# Tuning a minibinder against a DUF4176 protein

The target is a DUF4176 domain-containing protein from Coriobacteriaceae. Its binding site combines beta strands, their surrounding loops and a little helix.

Target sequence: MIECPEFLPLGSVVRLRGSQKTMMVIGRALVMTKDDGSKEYYDYSFCLYPEGLIGDAVVYSNHDCIDEVLFEGYRNDDDAKALAEIAEILPKVTVPRANPQPNEEW

Starting 89-residue minibinder: NKAGFYIRASDEVPPGMTPEQFIEQTLRIVELMPDAWGVPPKRAERFTKRARRRLEKAYEAGKGTGDLSKLQKMTKKVFRRLNNLLLSN

The binder's first strand pairs with the target's backbone at Val58 and Tyr60. Its first helix meets target loops around Ser19 and Ile54, while its third lies against the target's Pro100 to Trp106 stretch.

All structures and outcomes here are computed, with nothing measured. Each mutant is built on and compared with the current lead, initially the starting design.

## R8D, I29M and A36V

Binder Arg8, in the strand, touches target Met32 and Tyr60 and hydrogen-bonds to Thr33's backbone. In the first helix, Ile29 meets target Ile54 and Ala57, and Ala36 meets the Ser19 loop. What do an acid and two hydrophobic replacements do?

Prediction: The modelled interface deteriorates. Asp8 loses the Thr33 bond, while Met29 and Val36 keep the old contacts. Charge reversal may contribute, but its effect is not isolated.

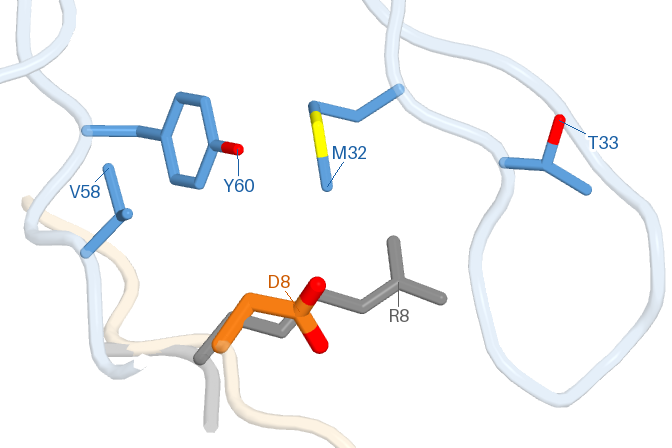
R8D beside target Met32, Thr33, Val58 and Tyr60, with the old side chain gray, the new one orange and target residues blue. Dashes in these pictures mark polar contacts in a single prediction; some don't hold up in repeat predictions, and the text doesn't count them.

## F5V, R8K and W37F

Binder Phe5 only grazes target Val59 and its surroundings, Arg8 bonds to target Thr33, and Trp37 rests against target Ser19 and Met23. How do smaller side chains fare?

Prediction: This mutant is expected to be a stronger binder and becomes the current lead. Val5 and binder Ile7 settle against target Val59, and Phe37 adds target Leu16, suggesting a closer hydrophobic fit. Lys8 stays positive but loses the Thr33 bond, which therefore seems dispensable.

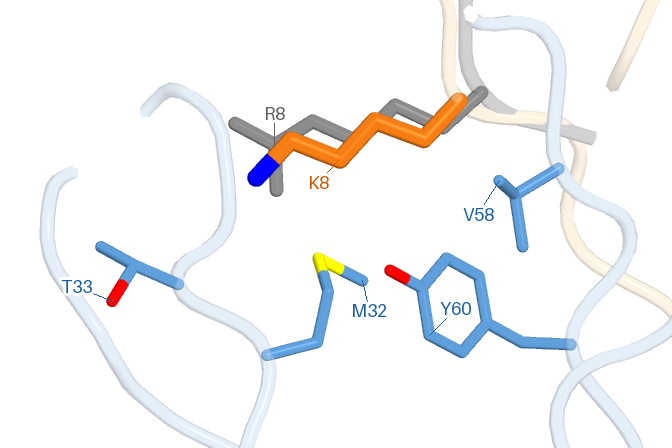
R8K with target Met32, Thr33, Val58 and Tyr60.

## I29L and F37H

In the first helix, Ile29 touches target Ile54 and Ala57, and Phe37 touches target Leu16, Ser19 and Met23. What follows from different branching and a more polar ring?

Prediction: The pair is predicted to be tolerated, without displacing the current lead. Leu29 keeps only Ala57, and His37 only Ser19. New hydrogen bonds to target Arg17 and Gly55 may compensate.

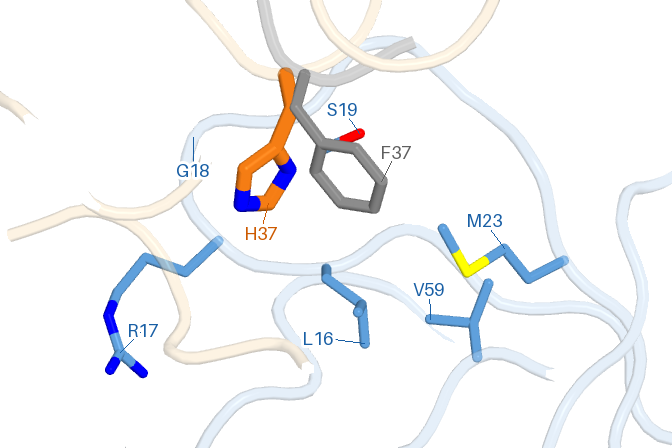
F37H among target Leu16, Ser19, Met23 and Val59.

## G4E and S10A

Binder Gly4 and Ser10 flank the strand, their backbones bonding to target Ser61 and Asp56 respectively. What happens with glutamate and alanine here?

Prediction: Predicted affinity is higher, and both replacements are carried forward. Glu4 keeps the Ser61 bond, touches target Pro100 and forms a salt bridge with target Arg17. Ala10 bonds to the backbone of target Gly55 instead. Either change could help secure the strand.

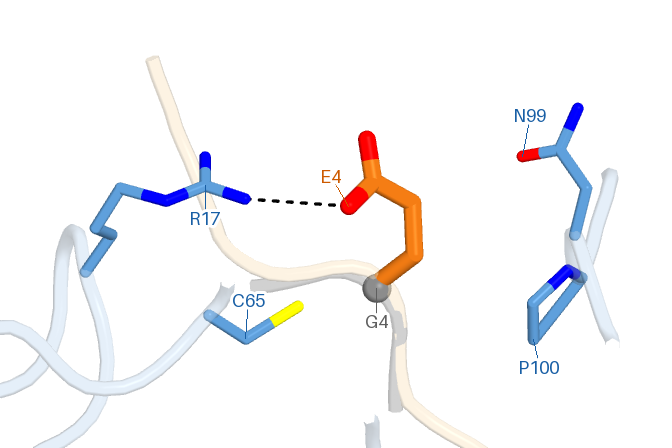
G4E with target Arg17, Cys65, Asn99 and Pro100.

## R81L and S88A

On the third helix, Arg81 leans on target Trp106, and Ser88 on target Pro102. Do nonpolar replacements matter?

Prediction: Predicted affinity is about unchanged, so the current lead stays. Leu81 spans target Glu104 to Trp106, Ala88 has no lasting contact, and binder Glu4 loses its salt bridge while Arg80 gains one. Gains and losses may cancel.

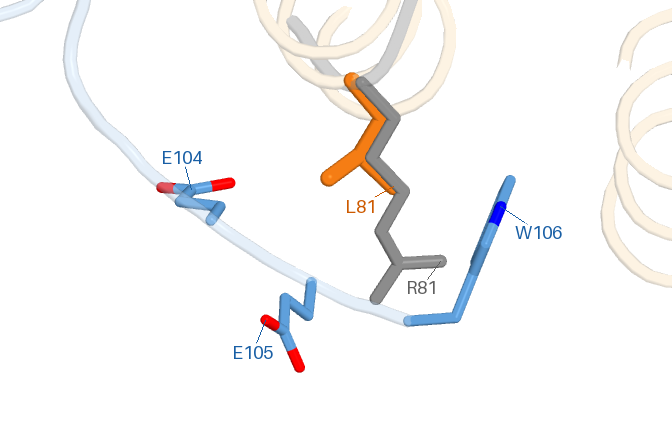
R81L with target Glu104, Glu105 and Trp106.

## A9S, F37D and L87A

Binder Ala9, just past the strand, touches target Ala57. Phe37 meets target Leu16 and Met23, and third-helix Leu87 covers target Pro100 to Pro102. What comes of making these positions less hydrophobic?

Prediction: The combination is predicted to impair binding severely. Ser9 gains a hydrogen bond to target Asp56, but Asp37 scarcely reaches the target and Ala87 retains only Pro102. Lost nonpolar packing is the likely cost, since a carboxylate poorly suits leucine and methionine neighbours.

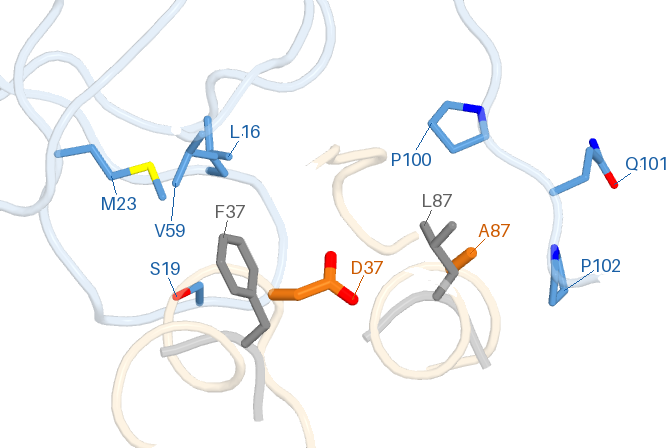
F37D and L87A with target Leu16, Met23 and Pro100 to Pro102.

## A3M and E4L

In the binder's opening loop, Ala3 nestles against target Leu16, Arg17 and Cys65, while Glu4 pairs with that arginine's charge. How do larger or uncharged hydrophobic groups fit?

Prediction: A weaker binder is expected. Met3 trades Cys65 for target Gly18 and loses a backbone bond to Arg17, and Leu4 cannot form the salt bridge. A looser hold on Arg17 may explain this.

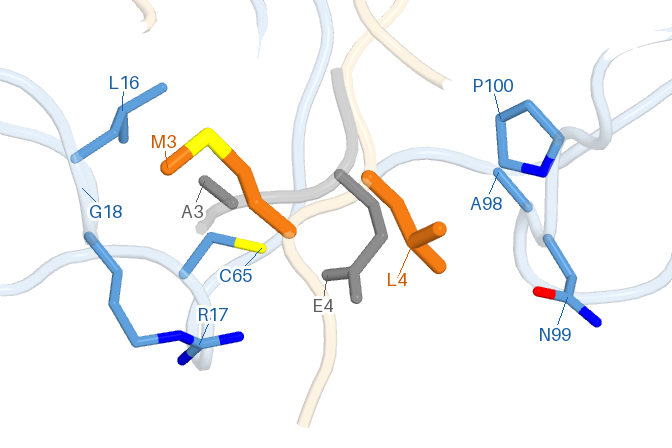
A3M and E4L with target Leu16, Arg17, Gly18, Cys65 and Pro100.

## Q25M and N84I

First-helix Gln25 touches target Gly55. Third-helix Asn84 meets target Pro102 and Trp106 and hydrogen-bonds to Asn103's backbone. What if both amides become hydrophobic?

Prediction: Predicted affinity is lower. Met25 still touches Gly55, but Ile84 contacts only target Glu104. Its side chain cannot hydrogen-bond, which plausibly loosens this end of the interface.

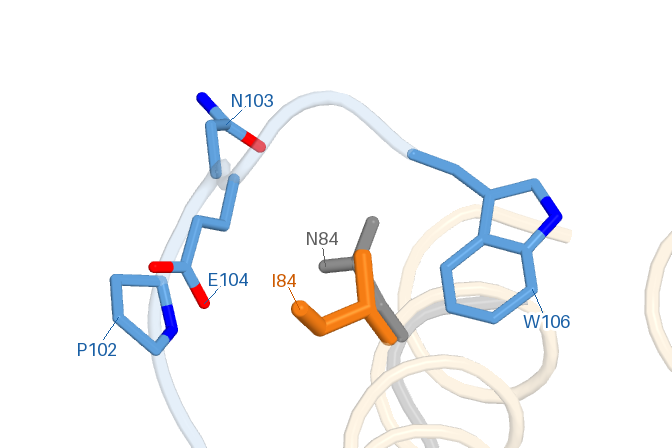
N84I with target Pro102, Asn103, Glu104 and Trp106.

## K76Y and L87F

On the third helix, Lys76 has no consistent partner, while Leu87 lies along target Pro100 to Pro102. What do aromatic rings bring?

Prediction: The modelled interface deteriorates sharply. Tyr76 hydrogen-bonds to target Asp35 and Phe87 keeps leucine's partners, so local contacts do not explain the drop. Elsewhere, bonds to target Arg17 disappear.

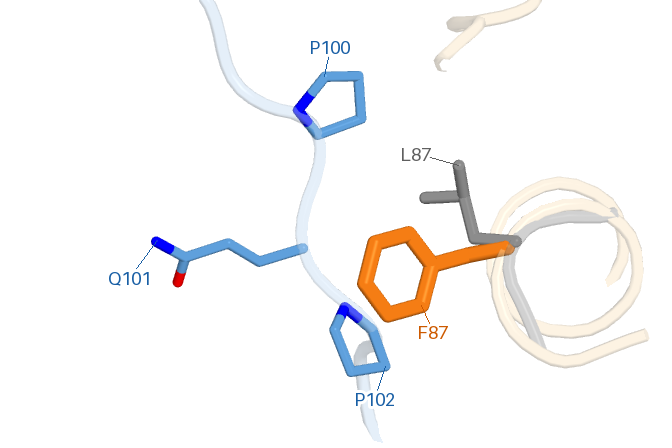
L87F with target Pro100, Gln101 and Pro102.

## A9K and L87F

Binder Ala9 sits against target Ala57, and Leu87 against the target's prolines. How does Phe87 fare alongside a lysine at position 9?

Prediction: This pair is predicted to be very damaging. Lys9 keeps Ala57, but Phe87 touches only target Pro100. The ring may be too bulky here, although it is never tested alone.

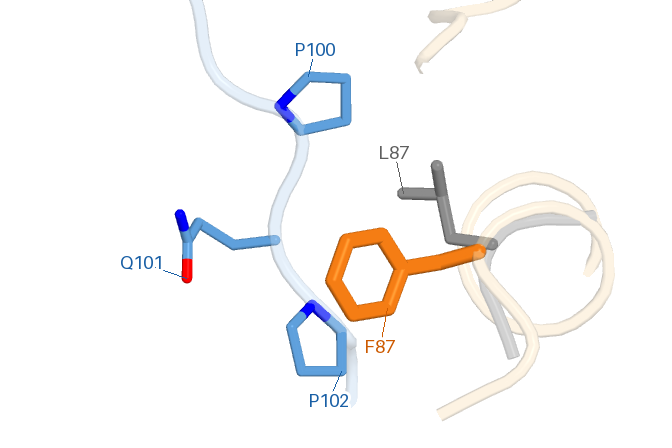
L87F beside target Pro100 to Pro102.

## A3E and R28Q

Binder Ala3 contacts target Leu16, Arg17 and Cys65, and first-helix Arg28 touches target Ile54. What results from adding an acid and removing a positive charge?

Prediction: Predicted affinity is much lower. Glu3 forms a salt bridge with Arg17, but binder Glu4 loses its own, and alanine's other contacts vanish. Gln28 retains Ile54. The adjacent acids may compete for one arginine.

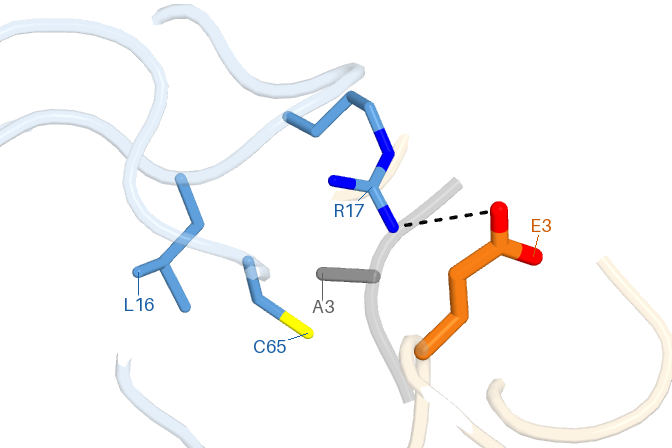
A3E with target Leu16, Arg17 and Cys65.

## Y6H and G38M

The strand's Tyr6 touches target Met32, Tyr42 and Tyr60. Binder Gly38, just after the first helix, has no stable contact. What do a smaller ring and a new side chain do?

Prediction: They are predicted to improve binding, and this mutant becomes the current lead. His6 gives up Met32 but keeps both tyrosines and the backbone pairing. Met38 lies across target Gly18, Ser19 and Gln20, and binder Asp35 and Ala36 gain backbone bonds to Gln20. Fuller coverage of that loop is a plausible reason.

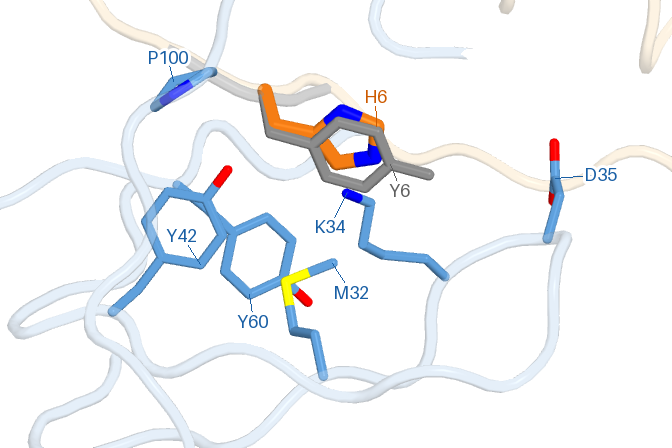
Y6H with target Met32, Tyr42 and Tyr60.

## E4D, V5A and A9F

Binder Glu4 pairs with target Arg17, Val5 touches target Val59, and Ala9 touches target Ala57. What if the first two shrink and the third grows?

Prediction: This mutant is expected to be a far weaker binder. Asp4 lacks the salt bridge and Ala5 only brushes Val59, suggesting insufficient reach. Phe9 keeps Ala57 but may crowd binder Ile29, which loses that contact.

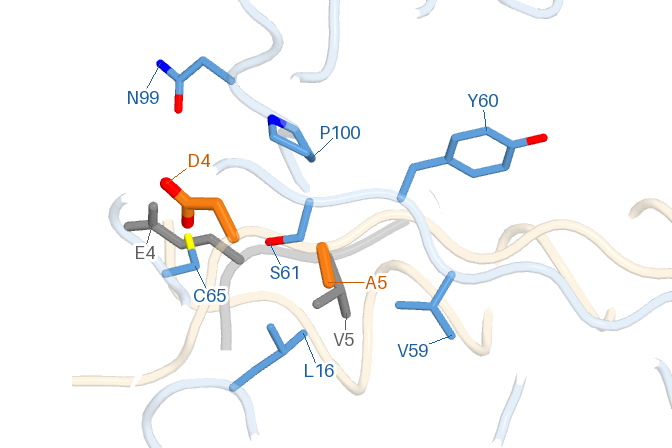
E4D and V5A with target Val59, Ser61, Cys65 and Pro100.

## A3E and Q25F

Binder Ala3 now only skims target Arg17 and Gly18, while Gln25 rests on target Gly55. How are an acid and an aromatic ring received?

Prediction: The pair is predicted to impair binding greatly. The binder cannot be placed reliably, so contacts offer no explanation. A3E again appears in a poor outcome, but never alone.

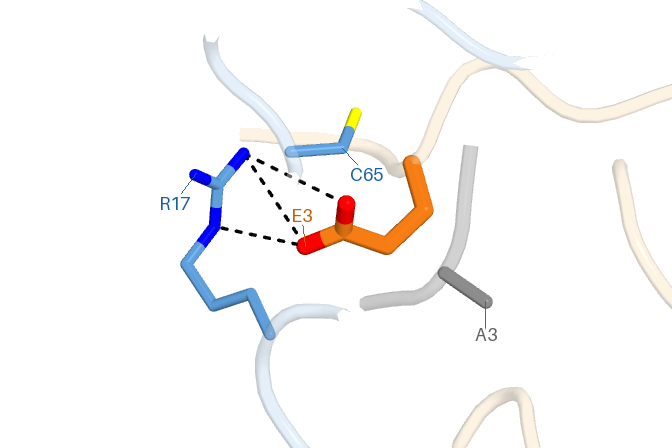
A3E with target Arg17 and Cys65.

## K2R and A10I

Binder loop residues Lys2 and Ala10 bond through their backbones to target Arg17 and Gly55 respectively. Does extra bulk change anything?

Prediction: Both are predicted to be tolerated, and the current lead stands. Ile10 keeps its bond and adds packing against target Gly55 and Asp56, perhaps offsetting the bond that Arg2 loses.

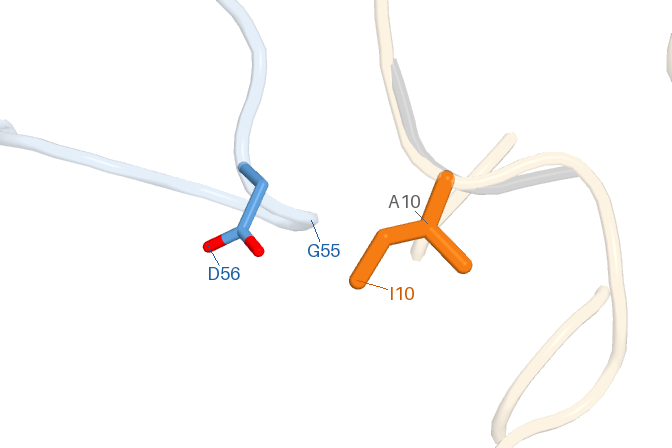
A10I with target Gly55 and Asp56.

## A9G and A36L

Binder Ala9 touches target Ala57. Ala36 touches target Lys21 and bonds through its backbone to target Ser19 and Gln20. What if one alanine shrinks and the other grows?

Prediction: The modelled interface deteriorates markedly. Gly9 makes only glancing contact. Leu36 reaches target Met23 and Leu48, but the Gln20 bond disappears and binder Phe37 loses Met23, suggesting that leucine displaces its neighbours.

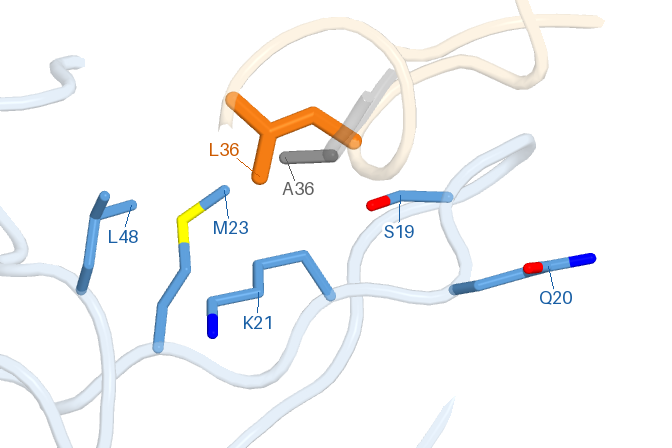
A36L with target Ser19, Gln20, Lys21, Met23 and Leu48.

## The final design: G4E, F5V, Y6H, R8K, S10A, W37F and G38M

The best design carries these seven replacements and is predicted to bind far better than the starting one.

Final sequence: NKAEVHIKAADEVPPGMTPEQFIEQTLRIVELMPDAFMVPPKRAERFTKRARRRLEKAYEAGKGTGDLSKLQKMTKKVFRRLNNLLLSN

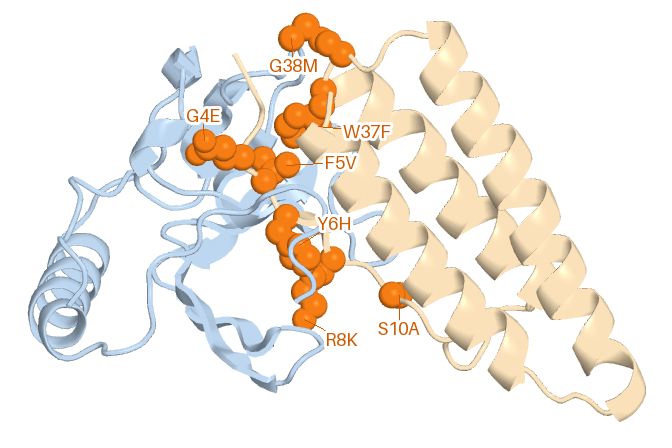
The final complex, with the target pale blue, the binder pale orange and side chains that differ from the start as orange spheres.

## What this target wants

Because replacements always come in groups, preferences at single positions are inferences. The predictions favor a binder strand paired with target Val58 and Tyr60, with binder Val5 and Ile7 against target Val59, and His6 and Lys8 against target Tyr60. At its flanks, they favor a glutamate at binder position 4, long enough to reach target Arg17, and alanine at positions 3 and 9. Position 10 accepts alanine or isoleucine.

Around the binder's first helix, they favor hydrophobic residues at 29, 32 and 33, a small Ala36, a ring at 37 and methionine at 38 to cover the target's Ser19 loop. On the third helix, they favor Asn84 for its hydrogen bond and Leu87 against the target's prolines, while positions 81 and 88 appear more forgiving.

The predictions argue against acids at binder positions 3, 8 and 37, extra bulk at 3, 9 and 36, and alanine or phenylalanine at 87. A new contact seems to be worth little when it disturbs those already in place.